Scientist: The target is an OmpA-like domain-containing protein from Alphaproteobacteria, possibly just one domain of it: MFRRYPLLIALSVGLALATSVGAQQTNADTLKIYFQTGSAGISSDGRGTLDQAARLFRDGNPIVMIVAGGADTVGKPDYNLRLSIWRAQAVADGLVERGIPVDRLQVLGRGTSELAVETDDGIAKRENRVVEISWR

The starting binder is a nanobody, numbered sequentially rather than by an antibody scheme: EVQLLESGGGEVQPGGSLRLSCAASGFTKPTFGMSWYRQAPGKQREWVSVIMRDGHTAYAESVKGRFTISRDNAKNTLYLQMSSLRAEDTAVYYCAKHDSDKVDEPDYWGQGTLVTVKP

Modelled complex:
Amino acid sequence: MFRRYPLLIALSVGLALATSVGAQQTNADTLKIYFQTGSAGISSDGRGTLDQAARLFRDGNPIVMIVAGGADTVGKPDYNLRLSIWRAQAVADGLVERGIPVDRLQVLGRGTSELAVETDDGIAKRENRVVEISWR
Amino acid sequence: EVQLLESGGGEVQPGGSLRLSCAASGFTKPTFGMSWYRQAPGKQREWVSVIMRDGHTAYAESVKGRFTISRDNAKNTLYLQMSSLRAEDTAVYYCAKHDSDKVDEPDYWGQGTLVTVKP
Repeated sequence: MFRRYPLLIALSVGLALATSVGAQQTNADTLKIYFQTGSAGISSDGRGTLDQAARLFRDGNPIVMIVAGGADTVGKPDYNLRLSIWRAQAVADGLVERGIPVDRLQVLGRGTSELAVETDDGIAKRENRVVEISWR
Repeated sequence: EVQLLESGGGEVQPGGSLRLSCAASGFTKPTFGMSWYRQAPGKQREWVSVIMRDGHTAYAESVKGRFTISRDNAKNTLYLQMSSLRAEDTAVYYCAKHDSDKVDEPDYWGQGTLVTVKP
């Protein structure tokens, strides 16, 4: 009775590591910067997130970073559209200051479209007062 | 010194078109964005459209699909192409330059140009 396959099981470990690395990259998280009501000013916590994004850019050299601004449902839709654009541009400026080339940034404002947390109109929600930074 | 000068206003019939221009000069630092605002008689000034430094544009819901903001960097000129004009578009139109992250607080304003859409 000969055990003919003792070494073939060891090769599956290497394949699992490659799979976990690929899955981690395809499920990339976003970085998030939160804002006070009616403000596009970046807090000290937000500056820390900008530093983190800059490190990620240096280490990963992504093709593009996407900077998407949002707003909660307090106020008129047109105002929230502008507010979300201003937030995204303020974040993009912070990234440029940290060495990210402007031509590697894609900036947009969503207003109250695609809320992080669904709410009715007129609801203050910190999670919706956000800029999301993603990359490819 | 930053200067903004609007032109192209006038009278037009409903459904008509106009193109507004804003000649800009005197910039010493990068803009955050440039906007058009308008003020109808007896009303507060309202935002119409913006073009950001990176070229991203946005429009007030009342003008979306009818108005187009653009710029010509070689001429330092901002444009507003207005079409399908309505009586409620009657207003003085202002060019504005934003140098800060303060929404609805432009750092510089033009003198305005009057657009009248006849009823």

Where does it sit?

Colleague: The complexes are computed models, so every structure and outcome is a prediction, not a measurement. The site is mostly a target helix running from Asp78 to Asp93. The binder's Phe32, Val50, Met52, His98 and Val103 surround the target's Trp86, while binder Arg53 and Asp104 form salt bridges with target Asp93 and Arg82, respectively.

Scientist: What happens if the binder's phenylalanine 32 goes to tyrosine, arginine 53 to tyrosine and serine 100 to leucine?

Colleague: That design ranks far lower than the start, our reference. Originally, Phe32 lies against target Trp86, Gln89 and Ala90, Arg53 pairs with Asp93, and Ser100 has a backbone hydrogen bond with Trp86. Tyrosine cannot keep the salt bridge, but the variant has no reliable placement, so the cause is uncertain.

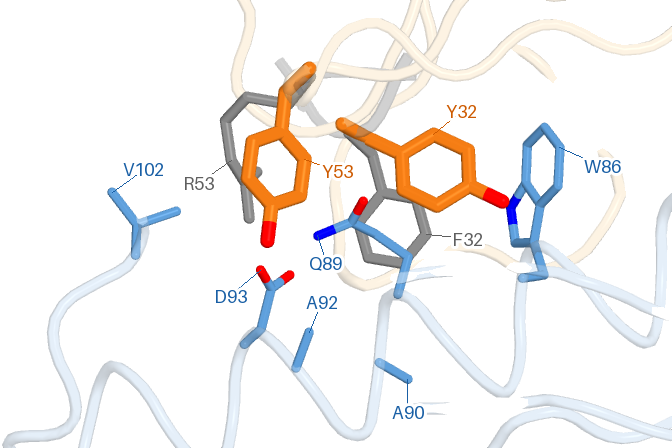
Phenylalanine 32 to tyrosine and arginine 53 to tyrosine are overlaid on the earlier pose, with old side chains gray, new ones orange and target residues, including Trp86 and Asp93, blue. Only one of the repeated predictions is pictured each time, with dashes for its possible hydrogen bonds; the text follows the consensus of the predictions, so the two can differ.

Scientist: And phenylalanine 32 to tyrosine with methionine 52 to leucine?

Colleague: A large predicted loss. In the reference, the binder's flexible Met52 spans target Ile85, Trp86 and Gln89. A branched leucine or tyrosine's added hydroxyl might fit poorly, but the model settles on no dependable complex.

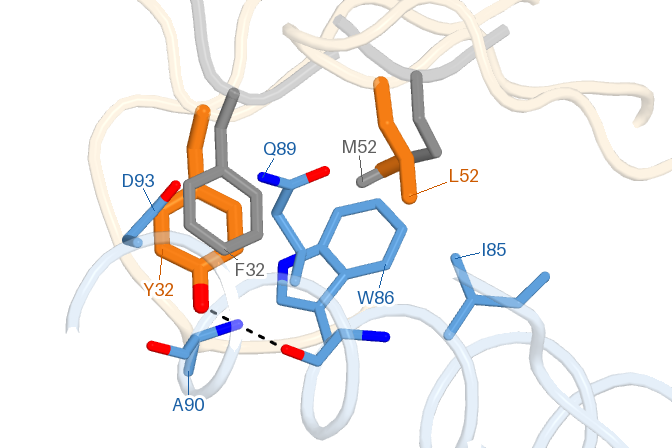
Phenylalanine 32 to tyrosine and methionine 52 to leucine appear with target Ile85, Trp86 and Gln89.

Scientist: What about serine 100 to isoleucine and valine 103 to leucine, both in CDR3?

Colleague: The design is much less likely to bind, by the model. Val103 nestles among target Tyr79, Leu83 and Trp86, where leucine may be too long. The new contacts are uncertain, and Ile100 could equally be responsible.

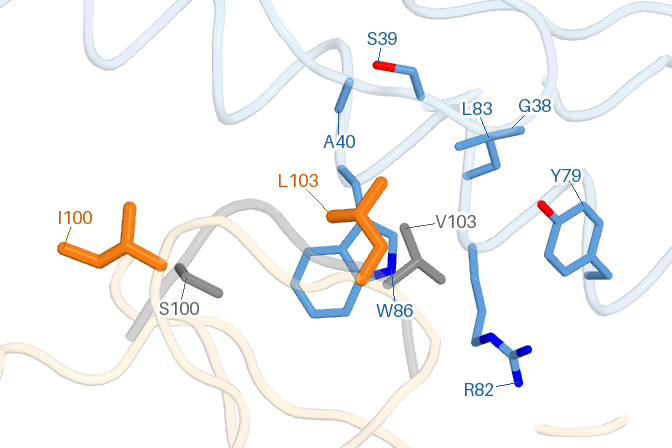
Serine 100 to isoleucine and valine 103 to leucine appear with target Tyr79, Leu83 and Trp86.

Scientist: How does serine 100 to leucine do alone?

Colleague: It is expected to reduce affinity. The backbone hydrogen bond with target Trp86 gives way to contact with Asp93. A greasy side chain beside a carboxylate is probably poor compensation.

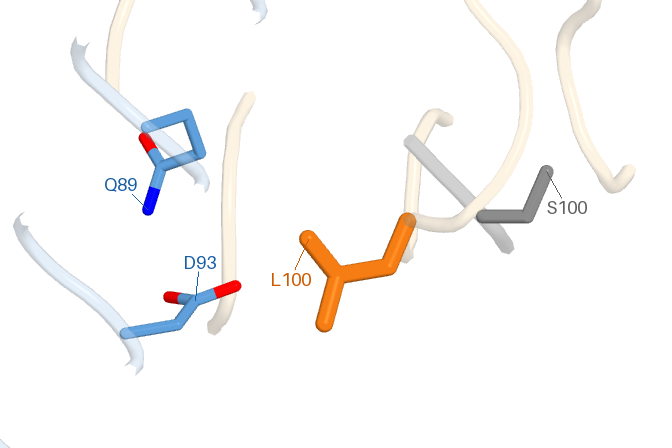
Serine 100 to leucine is shown with target Gln89 and Asp93.

Scientist: Suppose we combine phenylalanine 32 to threonine, valine 50 to tyrosine and aspartate 54 to asparagine.

Colleague: That ranks lower. Thr32 keeps target Gln89 but loses Trp86 and Ala90. Binder Tyr50 reaches Ile85 as well as Trp86, and Asn54 only grazes the target. Losing the ring at 32 may outweigh the added contact, though the effects can't be separated.

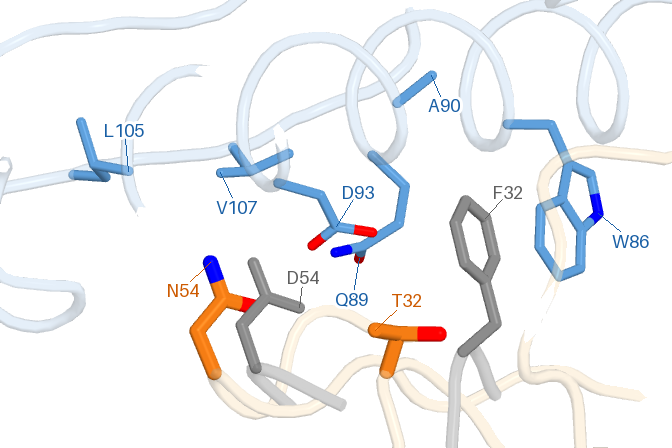
Phenylalanine 32 to threonine and aspartate 54 to asparagine appear with target Trp86, Gln89 and Val107.

Scientist: And just phenylalanine 32 to alanine?

Colleague: It is expected to hurt badly. No trustworthy pose emerges. A methyl group cannot cover target Trp86, Gln89 and Ala90 as the ring does, which suggests that Phe32 is an anchor.

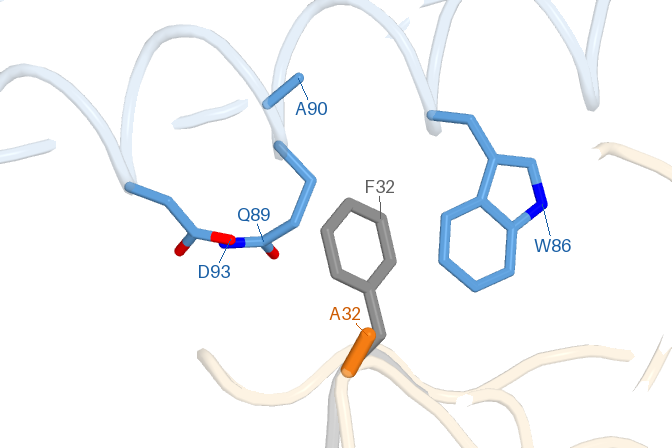
Phenylalanine 32 to alanine is shown with target Trp86, Gln89 and Ala90.

Scientist: What does histidine 98 to tyrosine do?

Colleague: It brings a predicted loss. Either ring rests against target Trp86, and binder Asp54 even gains contact with target Val107, so the contacts don't explain the drop.

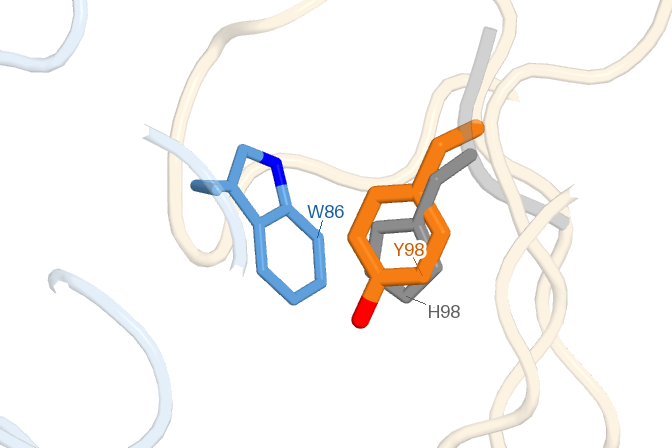
Histidine 98 to tyrosine is shown beside target Trp86.

Scientist: How about valine 50 to serine, histidine 98 to isoleucine and valine 103 to leucine?

Colleague: The design ranks far lower, so the start is still the reference. All three original side chains touch target Trp86. Changing them together plausibly disrupts the fit around its indole ring, although the new arrangement is too uncertain to read.

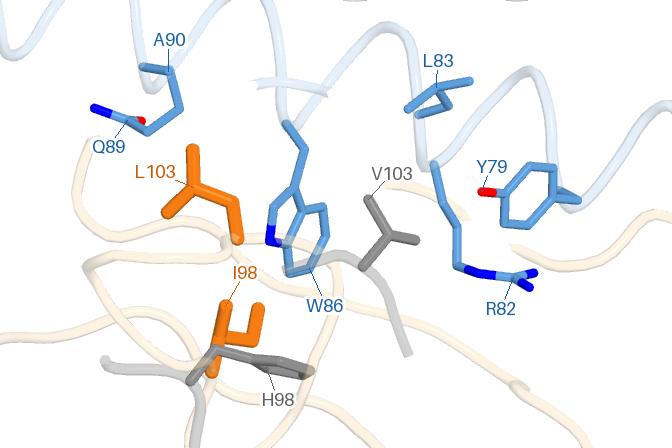
Histidine 98 to isoleucine and valine 103 to leucine are overlaid on the earlier pose near target Tyr79, Leu83 and Trp86.

Scientist: And arginine 53 to lysine?

Colleague: That is expected to enhance affinity, and it becomes the reference. Lys53 preserves the salt bridge with target Asp93 and adds contact with Gln89. The slimmer side chain may lie more easily along the helix while delivering the same charge.

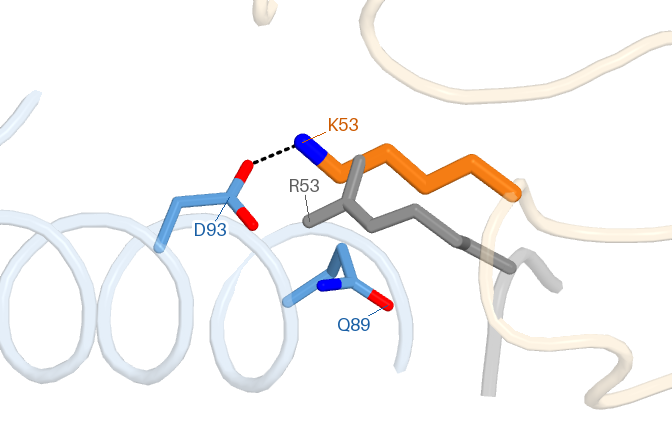
Arginine 53 to lysine is shown with target Gln89 and Asp93.

Scientist: On that background, what about methionine 52 to isoleucine with aspartate 54 to asparagine?

Colleague: A predicted gain, and both mutations carry forward. Ile52 keeps target Ile85 and Gln89 but lets go of Trp86. Asn54 settles against target Val107, which aspartate only brushes, and binder His56 gains a hydrogen bond to the backbone of target Gly109. A neutral residue may suit that hydrophobic valine better, but neither mutation is tested alone.

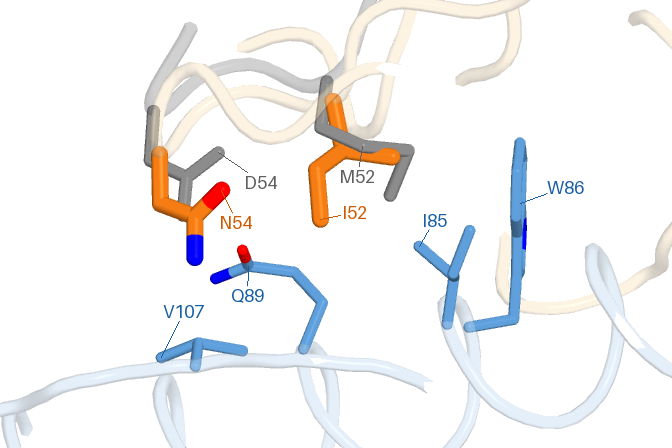
Methionine 52 to isoleucine and aspartate 54 to asparagine appear with target Ile85, Trp86, Gln89 and Val107.

Scientist: What comes of asparagine 54 to glycine, histidine 56 to alanine and histidine 98 to tyrosine?

Colleague: This design ranks higher and takes over as the reference. Gly54 trades contact with target Val107 for a backbone hydrogen bond with Gln89. Ala56 picks up Val107, giving up histidine's contacts with target Ile85, Leu108 and Gly109. Tyr98 stays against Trp86, while binder Ser100 loses its hydrogen bond there. Smaller residues may let CDR2 approach more closely. Since Tyr98 alone ranks lower in the starting design, it either depends on context or is offset by the others.

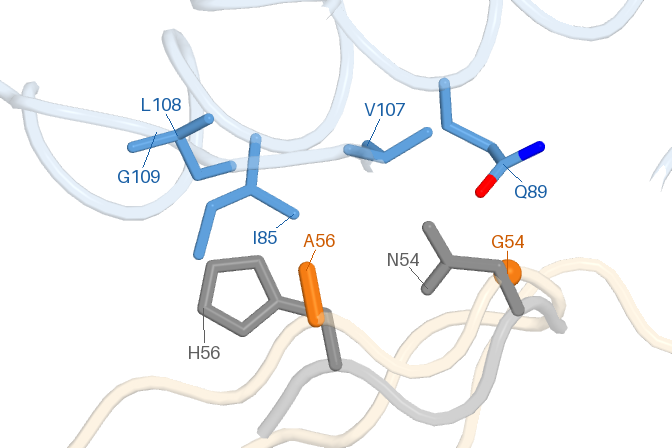
Asparagine 54 to glycine and histidine 56 to alanine appear with target Ile85, Gln89 and Val107.

Scientist: And threonine 31 to isoleucine, glycine 33 to alanine and isoleucine 52 back to methionine?

Colleague: Together they are expected to help, and all three enter the reference. Ala33 adds a methyl group against target Trp86, Met52 regains that same ring, and binder Ala56 now reaches target Ile85 too. Position 31 makes no lasting contact either way. Fuller enclosure of the tryptophan is a likely explanation, with no single mutation earning the credit.

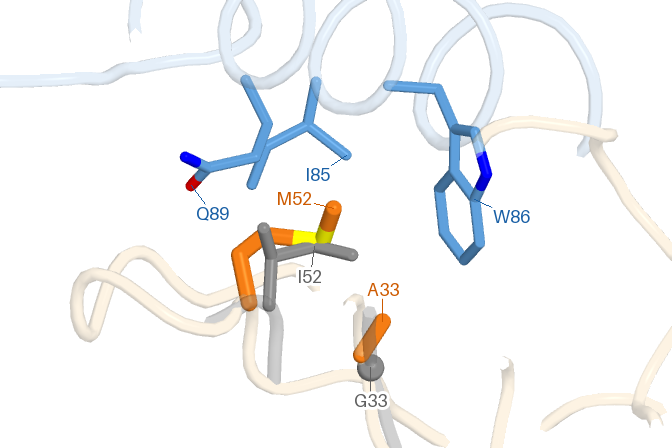
Glycine 33 to alanine and isoleucine 52 to methionine appear with target Ile85, Trp86 and Gln89.

Scientist: What about lysine 102 to asparagine?

Colleague: It ranks about level, so the reference stands. Both residues merely skim target Trp86. Binder Asp104 swaps its salt bridge with target Arg82 and its packing against Tyr79 for a hydrogen bond to Tyr79. Binder Asp101 also loses the backbone hydrogen bond it has with Trp86 in the reference. These shifts don't explain the unchanged outcome.

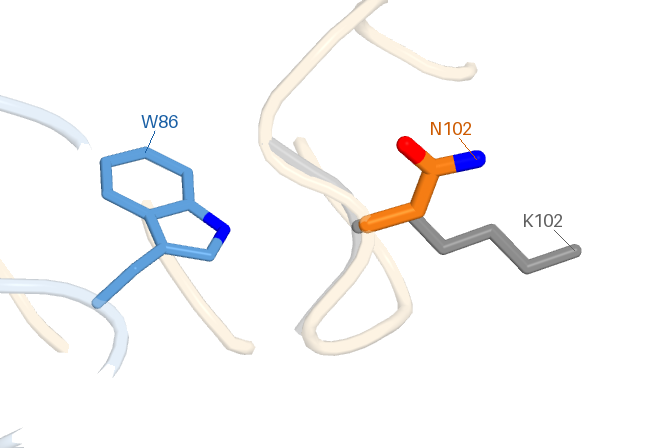
Lysine 102 to asparagine is shown with target Trp86.

Scientist: And tyrosine 59 to phenylalanine?

Colleague: Predicted affinity hardly moves, and the mutation isn't kept. Either ring sits at the fringe of target Asp78 and Leu81, so the hydroxyl seems to contribute little.

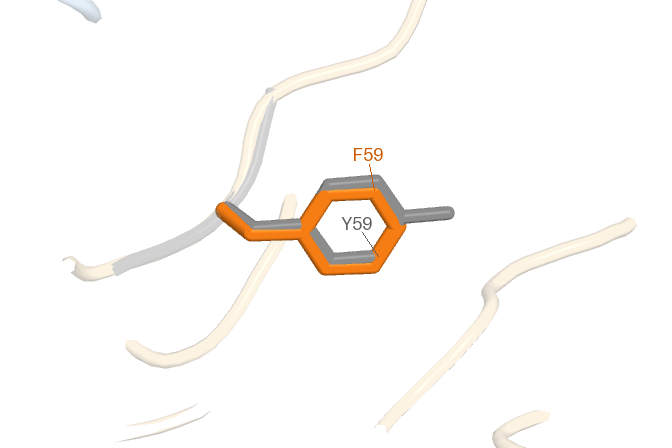
Tyrosine 59 to phenylalanine is shown with no target residue near enough to draw.

Scientist: How do alanine 56 to arginine, tyrosine 59 to isoleucine and aspartate 101 to threonine fare?

Colleague: The model makes binding much less likely, and none is retained. Arg56 touches target Leu108 instead of Ile85 and Val107. Ile59 remains peripheral, and Thr101 keeps the backbone hydrogen bond with target Trp86. A long, charged residue may suit that hydrophobic patch poorly, though the other mutations could contribute.

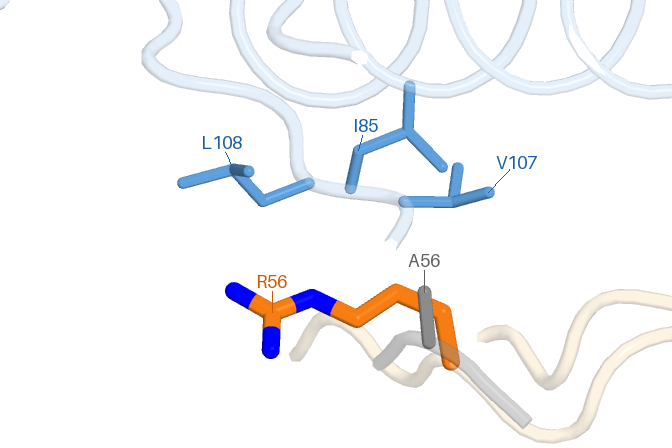
Alanine 56 to arginine is shown with target Ile85, Val107 and Leu108.

Scientist: What about phenylalanine 32 to tyrosine, lysine 53 to serine and aspartate 101 to tyrosine?

Colleague: They are expected to reduce affinity sharply. Tyr32 loses its hold on target Trp86 and Gln89, and the short, neutral Ser53 gives up the salt bridge with Asp93. Tyr101 replaces its backbone bond with packing against target Trp86 and Ala90 and a hydrogen bond to Asp93, apparently without making up the difference.

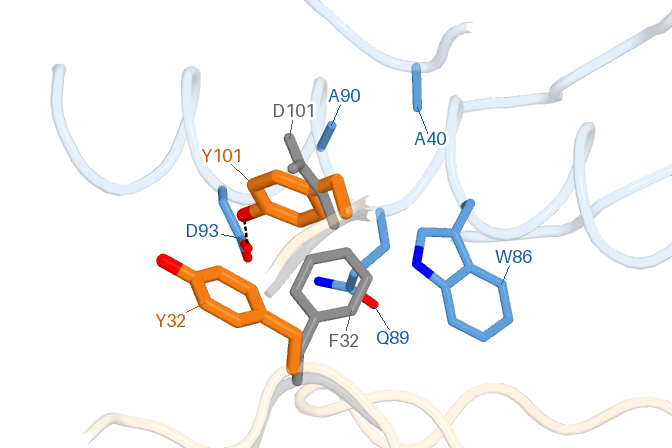
Phenylalanine 32 to tyrosine and aspartate 101 to tyrosine appear with target Trp86, Gln89, Ala90 and Asp93.

Scientist: Which design comes out best overall?

Colleague: The reference carrying Ile31, Ala33, Lys53, Gly54, Ala56 and Tyr98, with Met52 restored. It ranks far higher than the start, and its interface is predicted with confidence.

Its sequence is: EVQLLESGGGEVQPGGSLRLSCAASGFTKPIFAMSWYRQAPGKQREWVSVIMKGGATAYAESVKGRFTISRDNAKNTLYLQMSSLRAEDTAVYYCAKYDSDKVDEPDYWGQGTLVTVKP

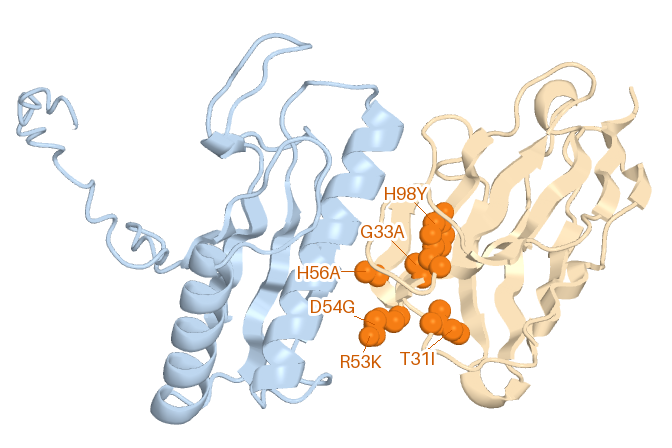
The whole final complex shows the target in pale blue and the binder in pale orange, with side chains that differ from the start as orange spheres.

Scientist: So what does this target want from a binder?

Colleague: The predictions favor a snug, largely hydrophobic wrap around target Trp86, made by binder Phe32, Ala33, Val50, Met52, Tyr98 and Val103. The evidence is strongest for phenylalanine at 32, since every design replacing it ranks lower. Charge pairs flank this core, with binder Lys53 preferred over arginine opposite target Asp93, and binder Asp104 facing target Arg82, though that bridge appears dispensable. The binder's Trp47, Ala58 and Glu61 cover the helix near target Asp78 and Leu81, and small, neutral residues at binder 54 and 56 seem to suit the edge toward target Val107.

The predictions argue against leucine at binder position 100. More tentatively, because these mutations only occur alongside others, they also disfavor removing the positive charge at 53, placing arginine at 56 and lengthening valine 103 to leucine.